# Refining a minibinder against CutA

The target is the divalent-cation tolerance protein CutA from Nitrosomonadales.

Target sequence: MEAIVILTNLPDRDSAQRLAKQLVATKIAACVNIMAPCVSTYRWRGTVESATEVPVLIKTRRCHYDAVERVIRACHPYALPEIIALPVVAGLADYLDWIATETTDGA

Starting binder sequence: SRAERVRALEREYRLLMGLAREWYEGYMERLARKLARTGASARAERIRRDMAKAREAYPKRRRWIRENFERRVAQ

Predicted starting complex, target first:
Amino acid sequence: MEAIVILTNLPDRDSAQRLAKQLVATKIAACVNIMAPCVSTYRWRGTVESATEVPVLIKTRRCHYDAVERVIRACHPYALPEIIALPVVAGLADYLDWIATETTDGA
Amino acid sequence: SRAERVRALEREYRLLMGLAREWYEGYMERLARKLARTGASARAERIRRDMAKAREAYPKRRRWIRENFERRVAQ
């Protein structure tokens, strides 16, 4: 089992809540943290922009990355949603076991 | 079997298309309500810009869902 955390930013809390519910209900994520709003500053089509966003941390297994990405891409209102995955290099053994228990064996 | 795999992909396709529409309509409705409550011109313009960006992205998202489905069926 290879645990990962997938990071994405949503434009508002309702979008983040809907994503979290969808991912957990379909068991492609064990847990989703909806974080406090942040200010994102970035360059887009030649212009520096700022936006308030809601960061989301998705705890799952590497085998579910593609399924999670498909859901985010289908639902995210942005043309290019931020989606990256980070490996969990260490963790409490019982917690990592829980992630495996609460996610399906994926396709 | 291949037939079972294709049926599963079709179910996912319909799910993703439904989610895309539901989330787009909900997001646009939330922005429209926020716009109706907003008196400040600059804040109103930011909301309109966000709505325009989402409106532009939505047909591209639907196209991607269809193309992703077709690609996976062909595998």

All structures and changes in binding described here are computed, not measured in the laboratory.

## Step 1: W64R

With W64R in its second helix, the binder is predicted to bind less well than the starting design. The tryptophan lies against target R70 and R73. Arginine keeps the R73 contact and hydrogen bonds to that residue's backbone, but it leaves R70 and brings two positive charges together. Repulsion and lost packing probably outweigh the new bond, and W64 stays.

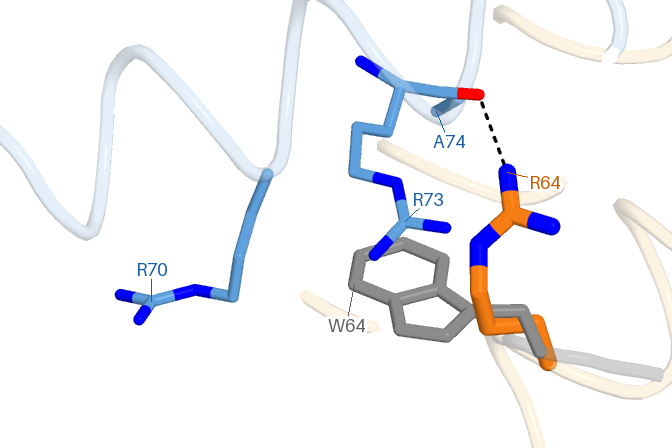
W64R beside target R70, R73 and A74, with the old side chain in gray, the new one in orange and target residues in blue. The close-ups each come from a single predicted structure, whose polar contacts are dashed; the discussion ignores those that don't recur across predictions.

## Step 2: R21E and K60A

For R21E with K60A, the predicted outcome is a gain of affinity. Binder position 21, in helix 1, has no lasting target contact with either side chain. In helix 2, K60 sits near the positive target R45, and alanine removes that encounter. Relief of repulsion is a plausible cause, although neither substitution is tested alone. Both are carried forward in the best design so far.

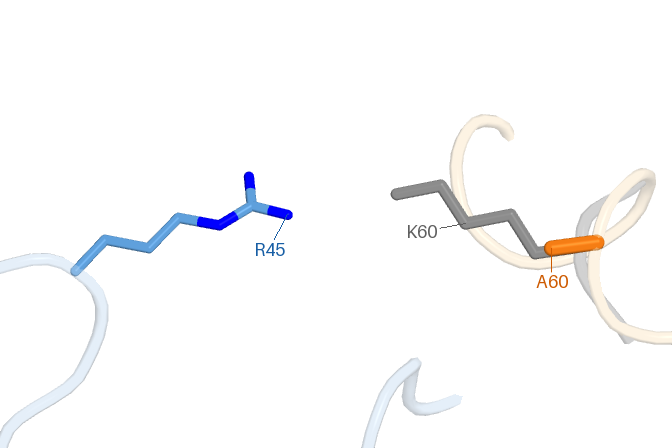
K60A shown with target R45.

## Step 3: E22M and N68Q

E22M and N68Q are predicted to make the binder less sticky toward the target. E22, in helix 1, forms a salt bridge with target R18 that uncharged methionine cannot replace. Position 68, in helix 2, only grazes target R70 before and after. The missing bridge is the likelier explanation, though the two effects are not separated. Neither substitution is kept.

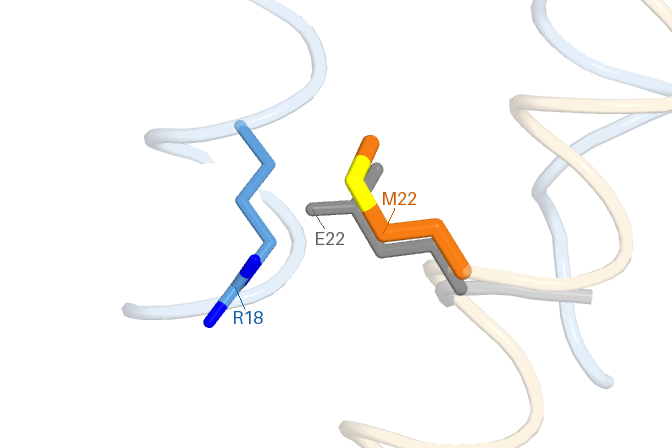
E22M shown with target R18.

## Step 4: L19T and W64R

With L19T and W64R in place, the binder is expected to bind far worse than the best design so far. Binder L19, in helix 1, rests against target Q22 and C75. Threonine keeps only Q22, adding a hydrogen bond to it, while binder W23 picks up target S15. R64 again puts positive charge beside target R73. The loss exceeds that in step 1, hinting that a polar residue at position 19 adds a cost, although the parent designs differ. The pair is dropped.

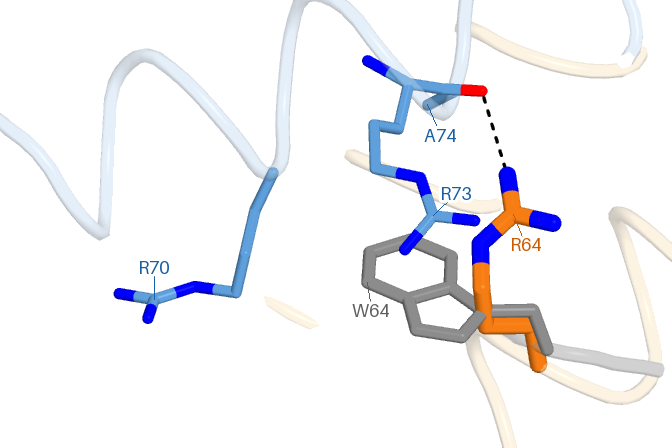
W64R with target R70, R73 and A74.

## Step 5: R30L and R46K

The prediction for R30L with R46K is a large loss of affinity, so neither is adopted. R30, in helix 1, forms salt bridges with target D12 and D14 and a hydrogen bond with S15. Leucine merely leans on D12. The bridges from binder E22 and E56 to target R18 and R45 also vanish, as does the packing of binder R61 against target P77. Position 46, in helix 2, makes no stable contact either way, which points to the abandoned acidic patch as the probable cause.

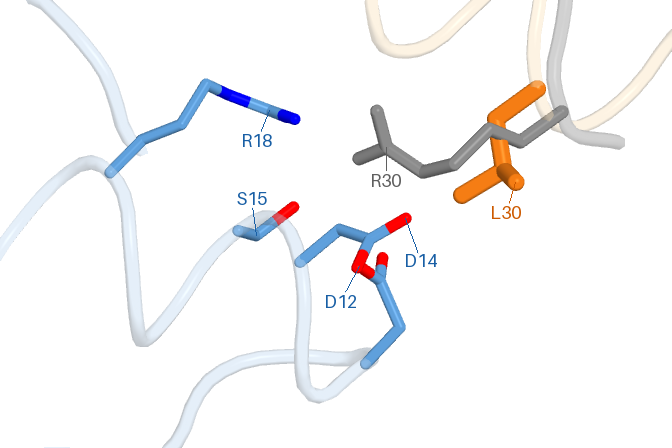
R30L with target D12, D14, S15 and R18.

## Step 6: E12R

E12R renders the modelled binder less sticky. This helix 1 glutamate lies along target R70 and forms a salt bridge with it. Arginine still touches R70 but carries the same charge, and binder R72 loses its own contact there. The single substitution suggests that R70 is better served by an acidic partner, and E12 is retained.

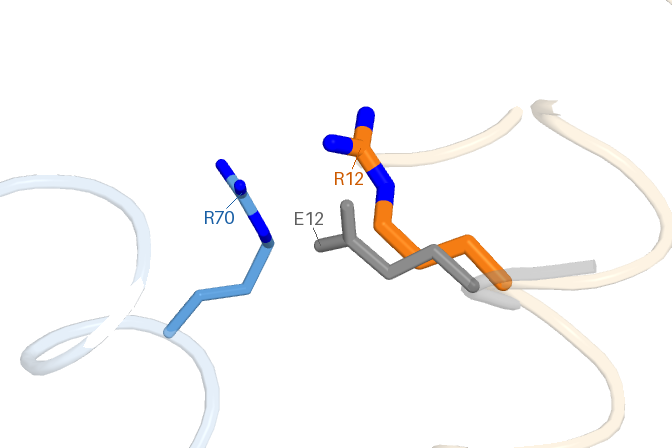
E12R beside target R70.

## Step 7: E56Q and A57L

With E56Q and A57L in helix 2, predicted binding is much weaker. Glutamine gives up the salt bridge from E56 to target R45. A57 touches only target A79, whereas leucine reaches P77 and Y78 as well. Meanwhile, binder E22 and K53 lose their salt bridges, and binder R61 loses its hydrogen bond to the target's P77 backbone. The larger side chain may wedge the helix away from this loop, but the lost charge could also matter. Both are discarded.

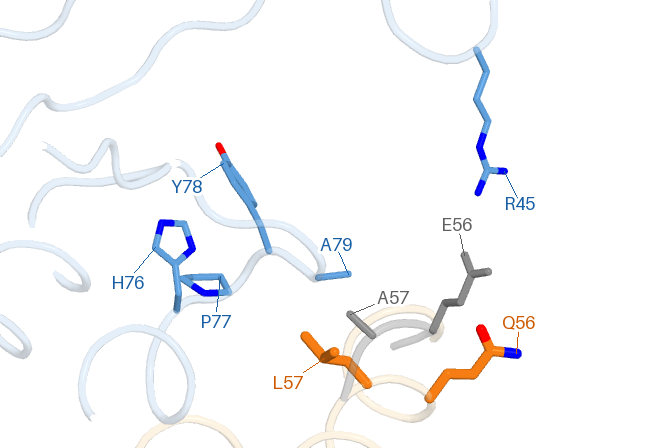
A57L and E56Q with target R45 and residues H76 to A79.

## Step 8: L16F and L19I

For L16F with L19I, both in helix 1, the computed affinity is about unchanged. Phenylalanine covers the same target residues as L16, namely R70, V71 and A74. Isoleucine no longer holds target Q22 or C75. Binder R61 trades packing on target R73 for C75, and binder E12 stops packing against R70. The contacts of position 19 thus seem dispensable, at least alongside F16. The best design so far keeps both leucines.

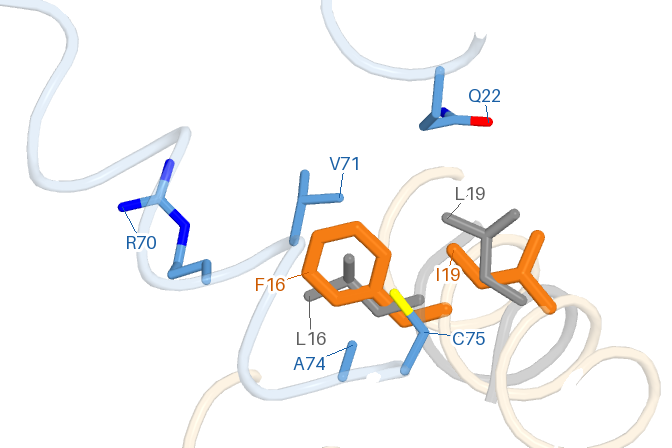
L16F and L19I with target Q22, R70, V71, A74 and C75.

## Step 9: W23F

W23F is predicted to make the binder far stickier. In the best design so far, this helix 1 tryptophan contacts target R18, L19 and C75. Phenylalanine keeps all three and adds S15. The smaller ring plausibly fits more snugly where the two target helices meet, although the modest change in contacts does not fully explain so large a gain. F23 is carried forward.

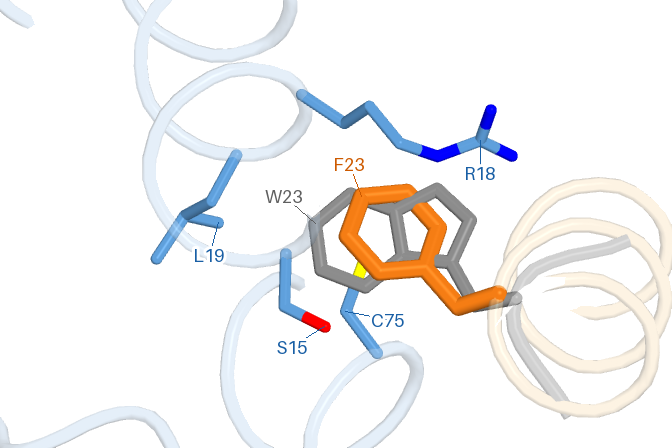
W23F among target S15, R18, L19 and C75.

## Step 10: F23L and I65V

With F23L and I65V in place, the binder is expected to bind worse. Leucine reaches target R18 and C75 but not S15 or L19. Target C75 also loses its contact with binder L19 and gains one with binder R61. In helix 2, valine meets target A74 just as I65 does. Poorer filling of the site around position 23 is therefore a reasonable inference, and the pair is set aside.

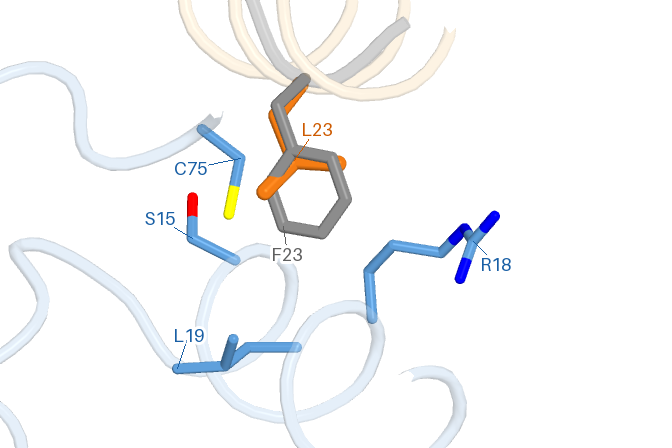
F23L among target S15, R18, L19 and C75.

## Step 11: N68D

The predicted outcome of N68D is essentially no change in affinity. A negative charge near target R70 could in principle help, but aspartate, like asparagine, only brushes it from this helix 2 position. Binder R61 gains a hydrogen bond to the backbone of target R73 without evident benefit. N68 remains.

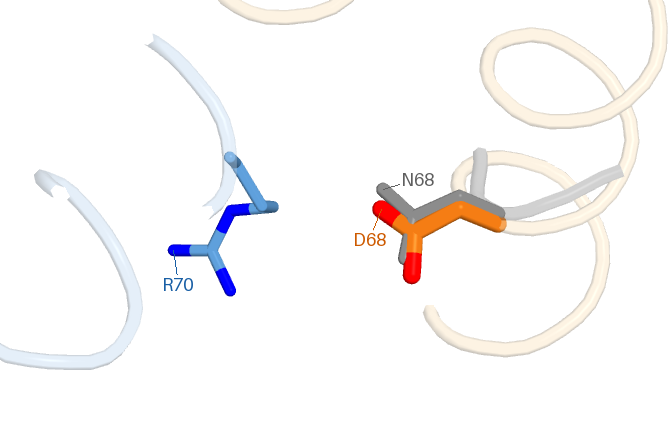
N68D shown with target R70.

## Step 12: L16I and E22W

L16I and E22W leave the modelled binder far less sticky. Isoleucine, which branches nearer the backbone than leucine, loses target V71 and only skims R70 and A74. Tryptophan exchanges the salt bridge with target R18 for packing and a backbone hydrogen bond. Binder E12 and F23 also lose packing against target R70 and S15, respectively. Either helix 1 substitution could be responsible, and neither is kept.

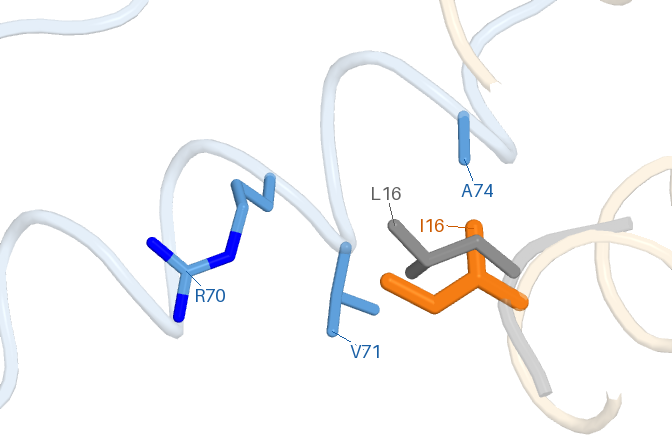
L16I with target R70, V71 and A74.

## Step 13: F23E

With F23E in place, the binder is predicted to bind less well. Glutamate forms a salt bridge with target R18 and still touches C75, but it gives up target S15 and L19. The new bridge apparently cannot repay the loss of the ring and the cost of placing a charge in a partly nonpolar site. F23 stays.

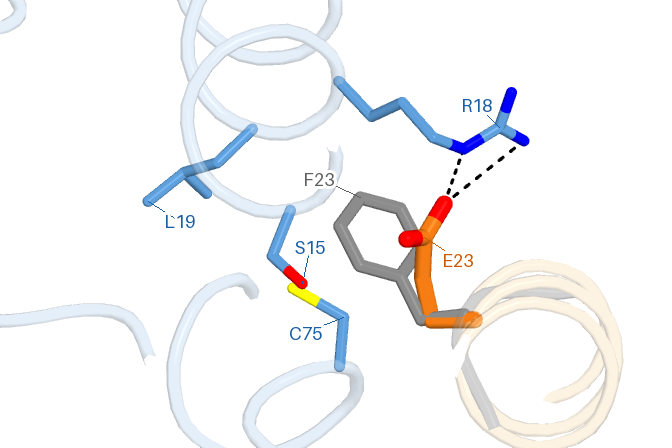
F23E among target S15, R18, L19 and C75.

## Step 14: Y27I and R61D

For Y27I with R61D, the computed result is a large loss of affinity. Y27, in helix 1, lies against target P11, D12 and P77, whereas isoleucine scarcely reaches the target. R61, in helix 2, contacts target A74 and P77 and hydrogen bonds to the backbone of H76 and P77. Aspartate is short and cannot donate such bonds, and binder A57 also parts from target A79. Both substitutions probably loosen the grip on the target's loops, and both are rejected.

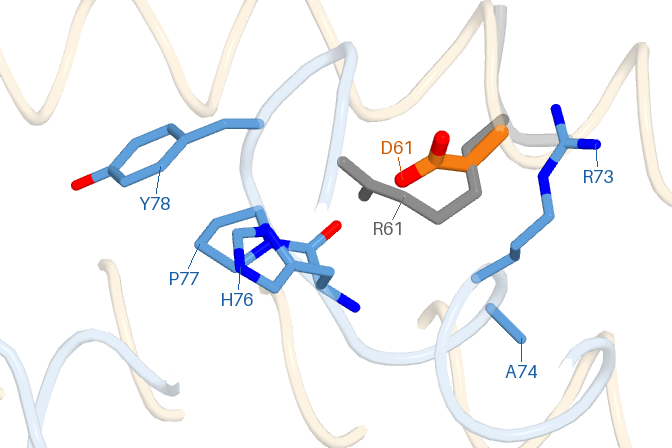
R61D with target R73, A74, H76, P77 and Y78.

## Step 15: A20W

A20W is expected to make the binder less sticky. Despite its bulk, tryptophan at this helix 1 position makes only the glancing contact with target A74 that alanine does. Binder R61, however, lets go of target P77 and bonds to the backbone of R73 and Y78 instead. The cost may therefore be indirect, arising from a disturbed neighbor. A20 is retained.

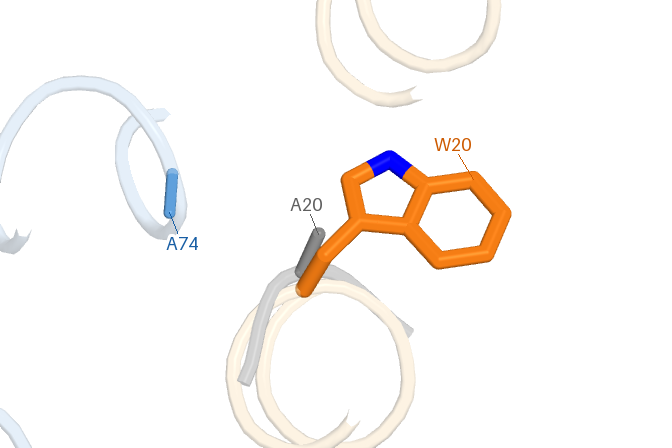
A20W shown with target A74.

## Step 16: L16E and W64P

With L16E and W64P in place, predicted binding is far worse. Glutamate gains a salt bridge with target R70 but forfeits the leucine's packing across R70, V71 and A74. Proline keeps just a trace of the tryptophan's contact with target R73 and may distort helix 2. Binder E12 and R61 lose contacts too. Stripping two nonpolar side chains from the same target helix is the likely problem, and the pair is dropped.

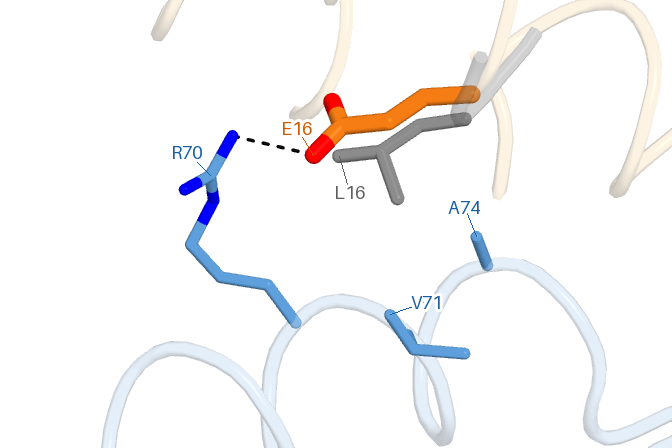
L16E with target R70, V71 and A74.

## Step 17: K53M and R61M

The prediction for K53M with R61M, both in helix 2, is a loss of affinity. M53 lacks the salt bridge from K53 to target E49 and only grazes W44 and P77. M61 keeps target A74 but loses the packing on P77 and the bonds to the H76 and P77 backbone. Long side chains seem insufficient without their charged ends, though the share of each is unknown. Neither is adopted.

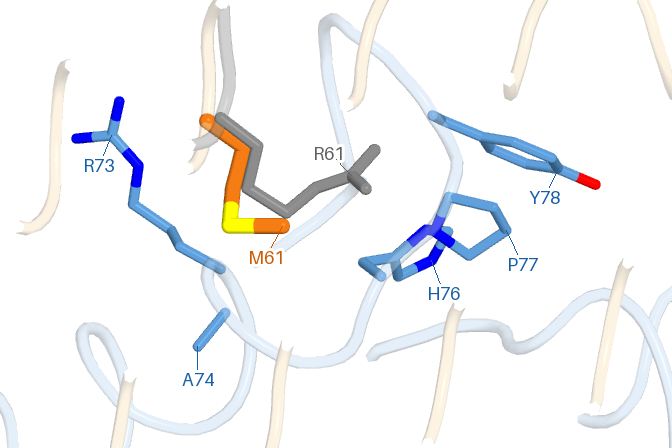
R61M with target R73, A74, H76, P77 and Y78.

## The final design and what CutA favors

The best design overall comes from step 9. It carries R21E, W23F and K60A and is predicted to bind far better than the start, with a confidently modelled interface.

Final binder sequence: SRAERVRALEREYRLLMGLAEEFYEGYMERLARKLARTGASARAERIRRDMAKAREAYPARRRWIRENFERRVAQ

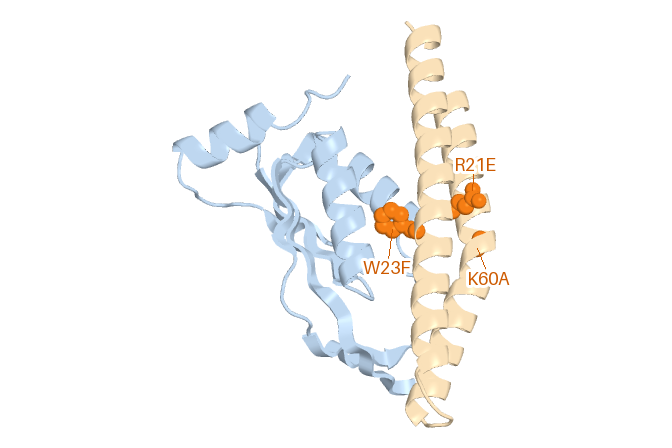
The final complex, with the target in pale blue, the binder in pale orange and side chains that differ from the start as orange spheres.

The predictions favor a nonpolar center. At binder position 23, phenylalanine outperforms tryptophan, glutamate and, in a paired substitution, leucine. Binder L16 and W64 cover the target helix from R70 to A74, and phenylalanine appears tolerated at 16. Binder Y27 lies against the target's loop prolines.

Around this center, the predictions favor complementary polar groups: acidic binder residues at 12 and 22 for target R70 and R18, arginine at 30 for target D12 and D14, lysine at 53 for target E49, and arginine at 61 for the target backbone at H76 and P77. Of these, only position 12 is tested alone.

They disfavor positive charge facing target arginines at binder positions 12, 64 and probably 60, added bulk at 20 and possibly 57, and giving up good nonpolar packing for a new salt bridge.